Student: The target is a CHAT domain-containing protein from Actinomycetes, possibly just one domain of it.

Target sequence: MARWKRPAIWAMESKWSPSVRDVRSVTPVLNALQAAGAARYAHVVINSPEDFDKQLKRLGQKQHEDFTIGYIAMHGSPGKVYTGRKSIDLVSTGQKLPSGALKKKVLHFGSCSVLTDEDQQQELLKALGAKAITGFTKDVDWMECLAFELLLFSALSYYQRSSYAETYIRKHHGEFAERLGFVMVR

Starting minibinder: SKRRKRLVAIAAAAQLFEAMMDMDDGPDDDQVDFLFKLIQKFVDDVLARDDDDDDDDRDDDDDD

Tutor: All the structures here are computed, and the binding outcomes are judged from those models, with nothing measured.

Student: What does G26->M do to the binder?

Tutor: The mutant is predicted to bind about as well as the starting design, which remains our template, the best design so far. Neither glycine nor methionine at this loop position holds on to the target. The pose shifts, bringing binder V8 against target A36 and binder Q15 against target A32, while binder M20 leaves target L146.

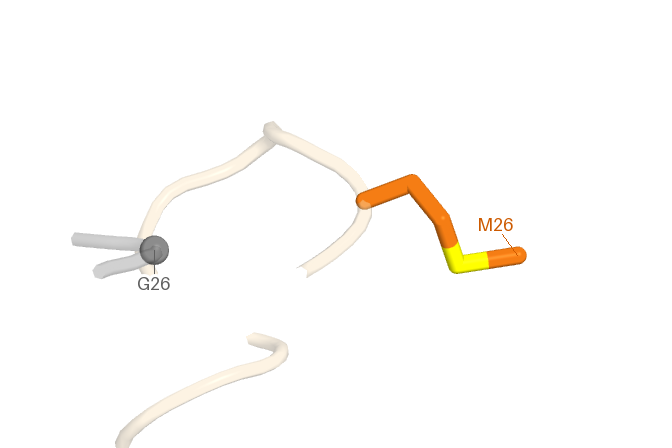
Binder G26->M, with the old binder laid onto the new pose, the old residue gray and the new orange; target residues are blue in close-ups, but none is near enough here. The close-ups each come from a single predicted structure, whose polar contacts are dashed; some don't hold up in repeat predictions, and the text doesn't count them.

Student: And D55->E, in the binder's acidic tail?

Tutor: It comes out level in the prediction, so the template stays. D55 has no lasting contact, and the longer glutamate only grazes target R3. As the pose shifts, binder Q15 gains a hydrogen bond to target N31, and binder M20 again loses target L146.

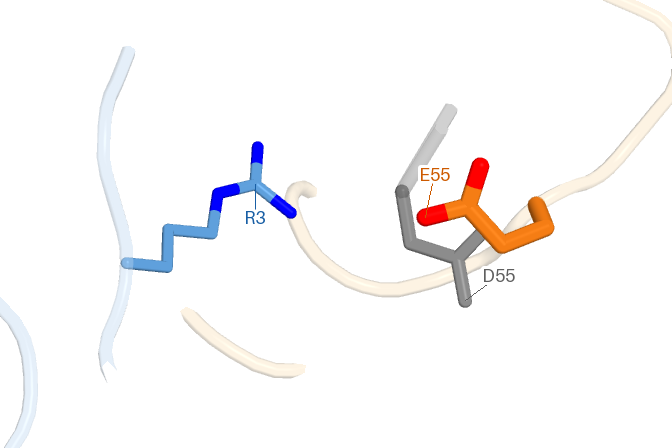
Binder D55->E near target R3, with the old binder laid onto the new pose.

Student: What about A48->L, R49->D and D62->L together?

Tutor: That mutant is predicted to bind far worse, and the model cannot place it reliably. In the template, A48 on the binder's second helix makes no regular contact, and D62 in the tail only brushes the target. R49, however, hydrogen-bonds to target S154, including its backbone, and lies against target Y158. A short, negative aspartate would struggle to do the same, which makes it a suspect, though the mutations aren't separated.

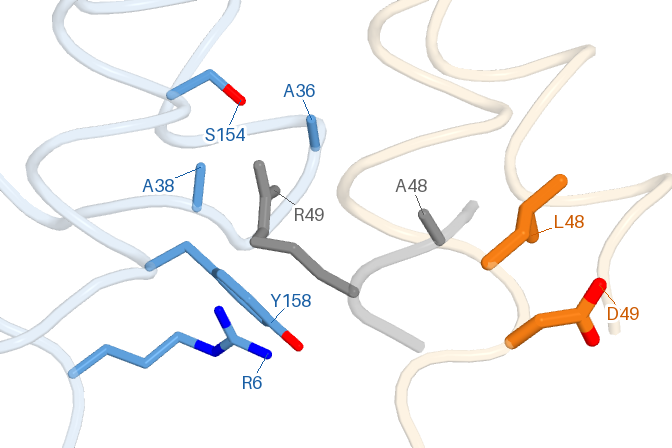
Binder R49->D and A48->L laid onto the template's pose, with target R6, A36, A38, S154 and Y158.

Student: How does L38->W fare on its own?

Tutor: It comes out behind in the prediction. L38, also on the second helix, nestles against target A147, L151 and F176, whereas the mutant has no dependable pose. Tryptophan is hydrophobic too, so my inference is that its broad, rigid ring is too bulky for the space.

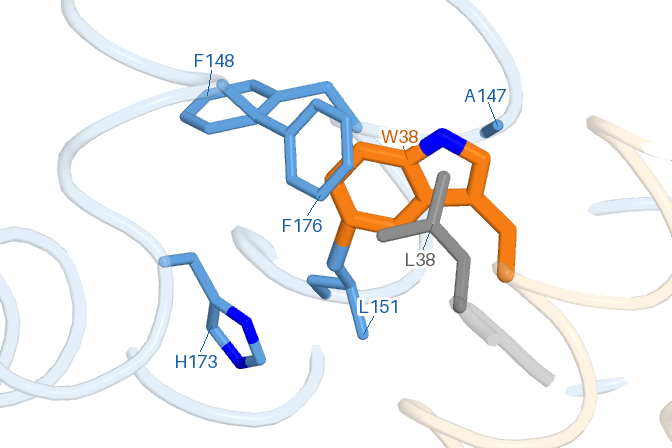
Binder L38->W with target A147, F148, L151, H173 and F176.

Student: Suppose we combine M21->W, D45->N and R58->T.

Tutor: Predicted binding is far worse, and the placement becomes uncertain. Binder M21 only skims target M143, and binder R58 has no stable contact. D45, on the second helix, hydrogen-bonds to target Y168 and H173 and rests on the tyrosine. Asparagine keeps the size but loses the charge and swaps an acceptor oxygen for a donor group. That could disrupt the bonds, although the other mutations may contribute.

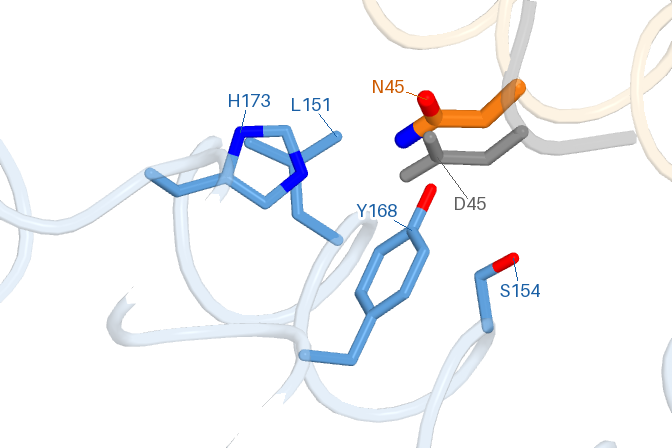
Binder D45->N with target L151, S154, Y168 and H173.

Student: What happens with just R49->T?

Tutor: This mutant is predicted to bind worse, with no trustworthy pose. Threonine can hydrogen-bond, but it is probably too short to replace arginine's reach to target S154 and Y158. Its branching near the backbone also suits a helix less well.

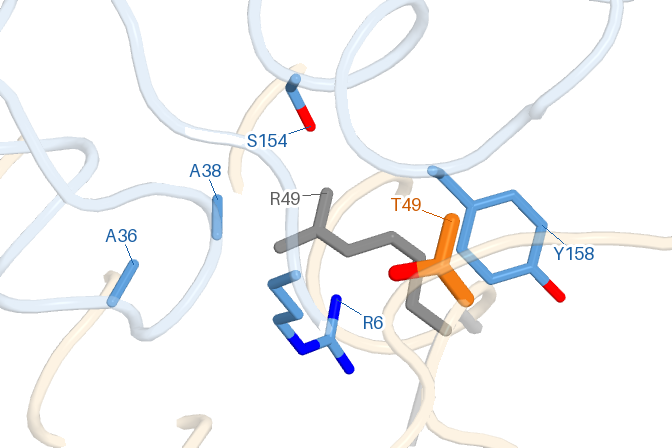
Binder R49->T laid onto the template's pose, with target R6, A36, A38, S154 and Y158.

Student: And R49->F?

Tutor: It comes out far ahead in the prediction and becomes the template. The hydrogen bonds to target S154 go, but the ring lies against target S154, A155, Y158, Y159 and Y168. Elsewhere, binder Q31 gains a hydrogen bond to target D141, binder F34 meets target E144, and binder L38 meets target F148. I infer that this tyrosine-rich patch rewards a large side chain that covers it, with an aromatic ring doing that better than arginine and threonine offering too little.

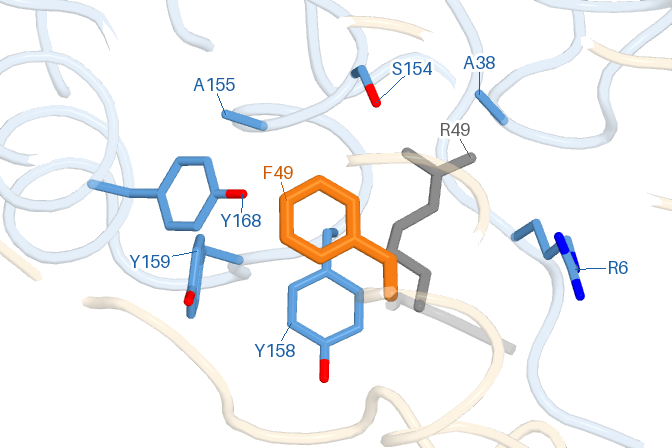
Binder R49->F with target R6, A38, S154, A155, Y158, Y159 and Y168.

Student: With F49 in place, what does D62->E do?

Tutor: The prediction puts it behind the template. Binder D62 now rests against target R161, and glutamate fails to keep that contact despite having the same charge. Binder M23 also loses target R24, and binder Q31 loses hydrogen bonds to target D141 and E144. Why a small tail mutation has those distant effects is unclear.

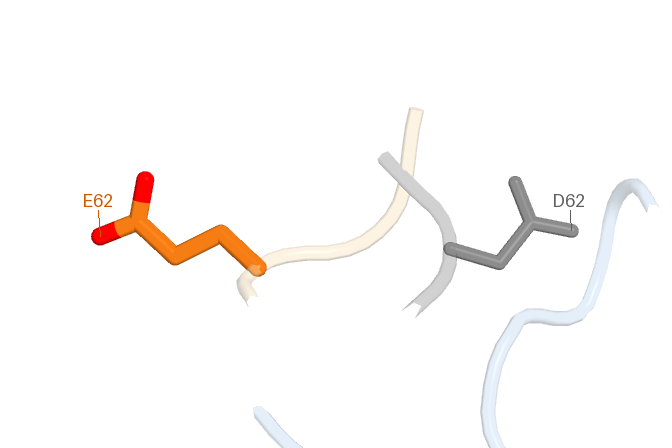
Binder D62->E, with the old binder laid onto the new pose and no target residue near enough to draw.

Student: How about P27->M, in the loop between the binder's helices?

Tutor: Predicted binding is essentially unchanged, so we keep proline for now. Either side chain leans on target M143. Binder M23 trades target M143 for target V23, and binder Q31 loses its bonds to target D141 and E144.

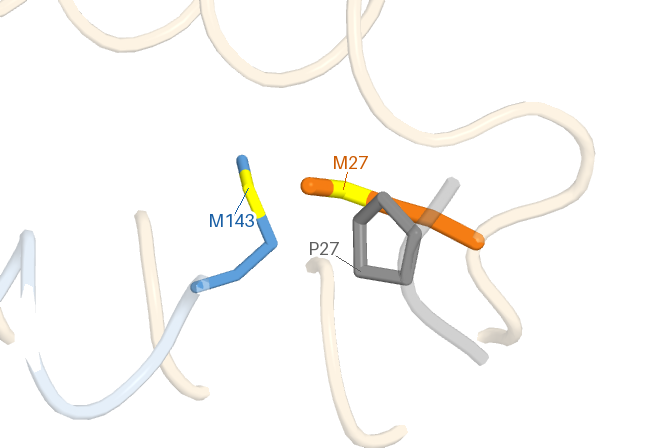
Binder P27->M with target M143.

Student: What does D45->W give?

Tutor: A mutant that is predicted to bind far worse and has no convincing pose. Tryptophan cannot accept hydrogen bonds from target Y168 and H173 as a carboxylate can, and it needs much more room. Either could be the trouble.

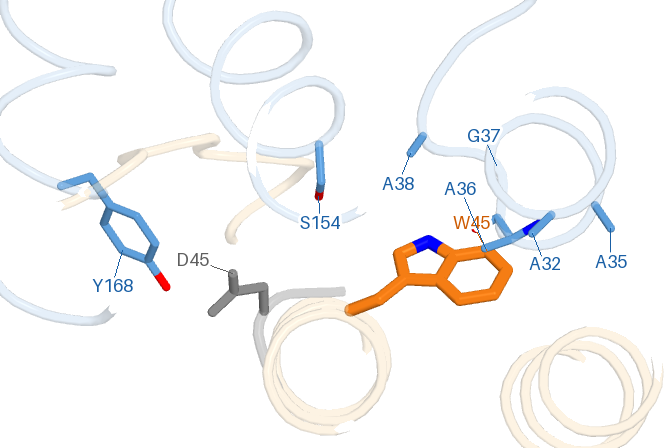
Binder D45->W laid onto the template's pose, with target A32, A35, A36, G37, A38, S154 and Y168.

Student: Then what about something small, D45->A?

Tutor: That also falls far behind in the prediction, again without a reliable placement. Alanine fits helices well and should crowd nothing, so bulk cannot explain both results. What both mutants lack is the carboxylate, which suggests that its bonds to target Y168 and H173 help anchor the binder.

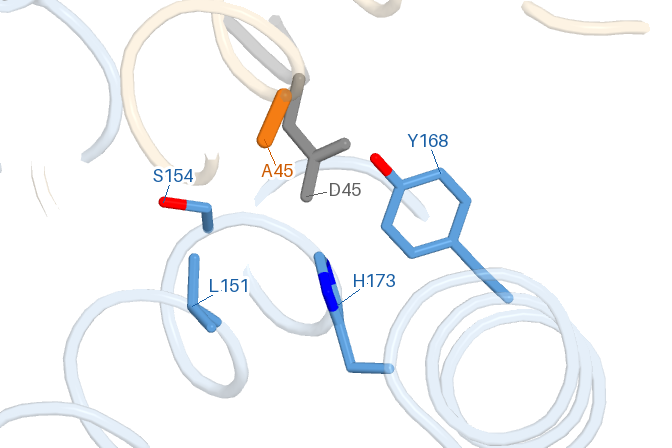
Binder D45->A with target L151, S154, Y168 and H173.

Student: How do M23->Y, D45->N and D62->S do together?

Tutor: They are predicted to bind far worse, and the model settles on no clear pose. Each replaces a contacting residue: binder M23, on the first helix, touches target R24, W142 and M143, D62 touches target R161, and D45 holds target Y168 and H173. The result fits a need for aspartate at 45, but it doesn't isolate asparagine's effect.

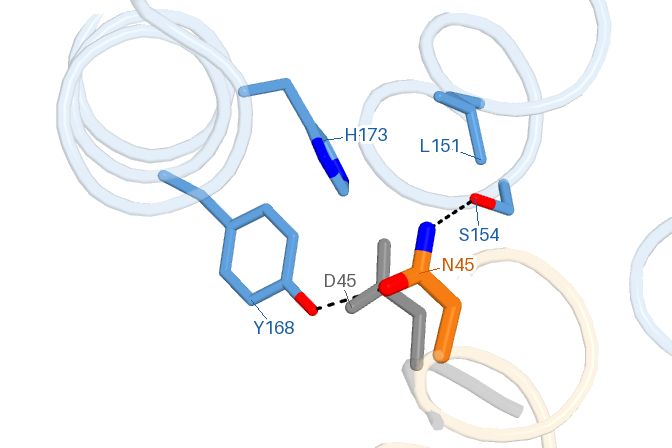
Binder D45->N with target L151, S154, Y168 and H173.

Student: What about D52->Q, D53->N and D60->W, all in the tail?

Tutor: The mutant comes out behind in the prediction. Q52 keeps the aspartate's hydrogen bond and packing with target Y158, N53 now grazes that tyrosine, and W60 lies on target Y164, where D60 only brushed target Q160 and R161. Binder D62 even gains a salt bridge to target R161, and binder F34 reaches target A147. However, binder M20 loses A147, and binder Q31 loses target D141 and E144. New tail contacts evidently don't guarantee a better interface overall.

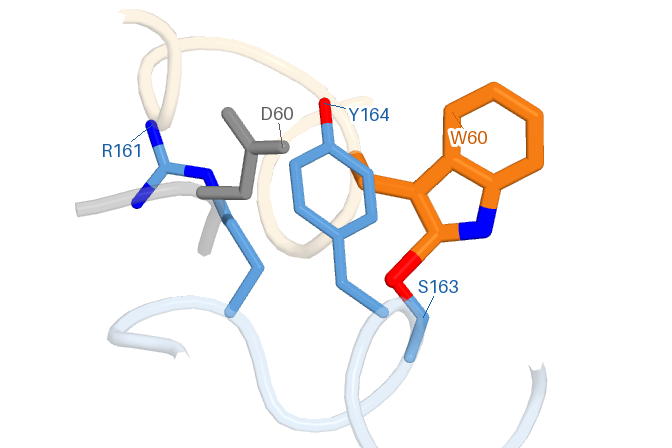
Binder D60->W with target R161, S163 and Y164, the old binder laid onto the new pose.

Student: And K37->R, D45->S and D53->P?

Tutor: Predicted binding is far worse, with the pose left in doubt. In the template, binder K37 lies against target F176, and D53 has no firm contact. Serine at 45 is polar, but shorter than aspartate and uncharged, so it may fail to bridge target Y168 and H173. That fits the single mutants at 45, without clearing the other mutations.

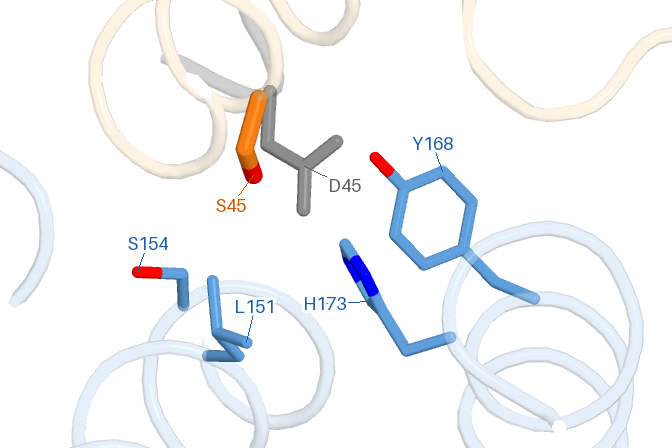
Binder D45->S with target L151, S154, Y168 and H173.

Student: What comes of M20->Y, R58->V and D64->Y?

Tutor: This one is predicted to bind worse. M20, on the first helix, fits against target M143, L146 and A147, while tyrosine keeps only M143. V58 loses arginine's contact with target Y158, and Y64 finds no partner. The pose shifts, and although binder V8 and Q15 gain contacts, binder L16 leaves target P28 and binder M23 leaves target R24 and W142. Flexible methionine may follow this surface better than a rigid ring, but the tail mutations could matter too.

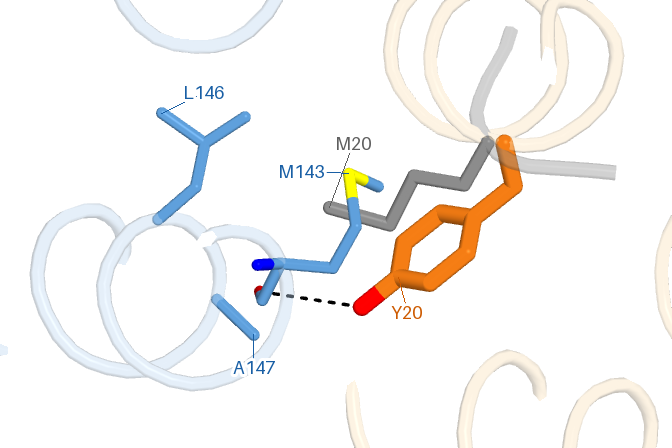
Binder M20->Y with target M143, L146 and A147.

Student: What about D22->Q, L38->E and D64->Q?

Tutor: The mutant comes out ahead in the prediction, and all three mutations enter the template. Neither glutamine has a lasting contact. L38 sat against target A147, F148 and L151, whereas E38 lies against target F176, presumably through its carbon stem. The pose shifts so that binder L35 meets target M143 and E144, and binder I39 takes over target A147, while binder Q31 loses its bond to E144. The repacking may explain the gain, but no single mutation can be credited. Glutamate is slimmer and more flexible than tryptophan, which may be why position 38 tolerates it.

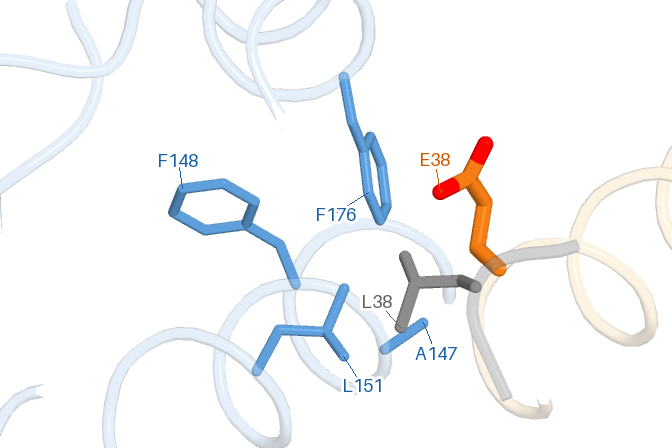
Binder L38->E with target A147, F148, L151 and F176.

Student: What does P27->M do on this template?

Tutor: This time it is predicted to bind better, and we carry it forward. Methionine touches target M143 just as proline does, so the contacts don't explain the gain. A mutation that is neutral in one background can help in another.

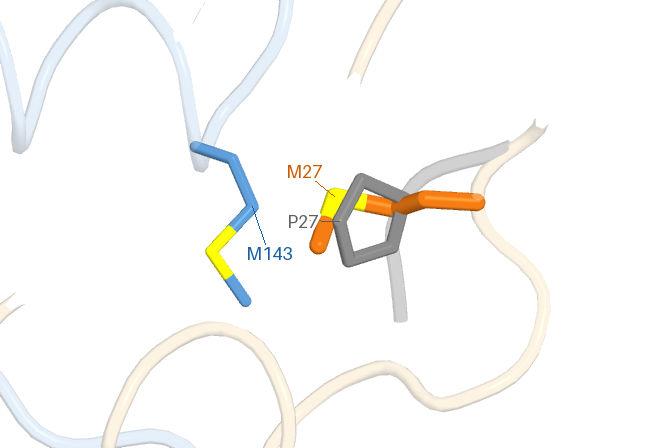
Binder P27->M with target M143.

Student: And F34->Y, on the second helix?

Tutor: It comes out about even in the prediction, so phenylalanine stays. Both rings lie against target E144, F176 and R179, and the added hydroxyl gains no hydrogen bond to the target.

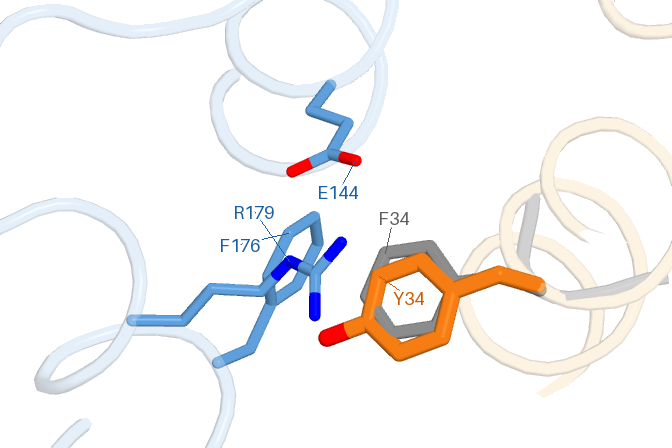
Binder F34->Y with target E144, F176 and R179.

Student: Which design is best overall?

Tutor: The one carrying D22->Q, P27->M, L38->E, R49->F and D64->Q. It is predicted to bind far better than the start, with a confidently modelled interface.

Final sequence: SKRRKRLVAIAAAAQLFEAMMQMDDGMDDDQVDFLFKEIQKFVDDVLAFDDDDDDDDRDDDDDQ

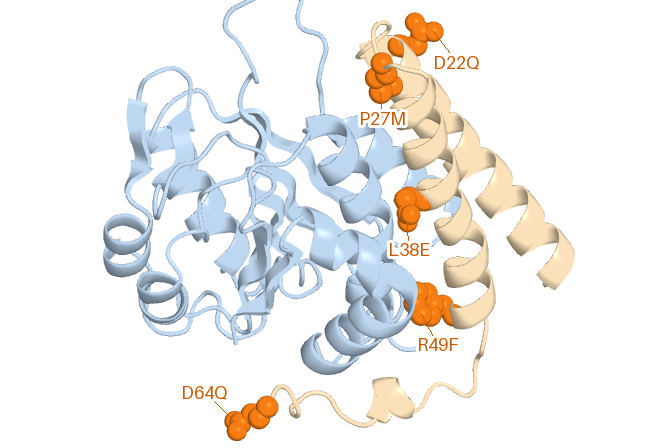
The whole final complex, with the target pale blue, the binder pale orange and the side chains that differ from the start as orange spheres.

Student: So what does this target want from a binder?

Tutor: The predictions favor two anchors on the binder's second helix: aspartate at 45, hydrogen-bonded to target Y168 and H173, and phenylalanine at 49, covering the patch around target Y158, Y159 and Y168. Along that helix, binder F42 lies on target A36, L150 and S154, and L35 and I39 cover target M143 and A147. Position 34 accepts phenylalanine or tyrosine beside target F176.

On the first helix, binder A12, L16 and A19 meet the target's P28 to A32 stretch, while M20 and M23, with M27 in the loop, gather around target M143. The models favor keeping this face nonpolar, though most of it is not tested one position at a time.

They argue against replacing D45, against a short polar residue at 49, and against tryptophan at 38, where glutamate is accepted alongside other mutations. Tyrosine at 20 or 23 appears only in combinations that fall behind, and no mutant confined to the tail improves predicted binding.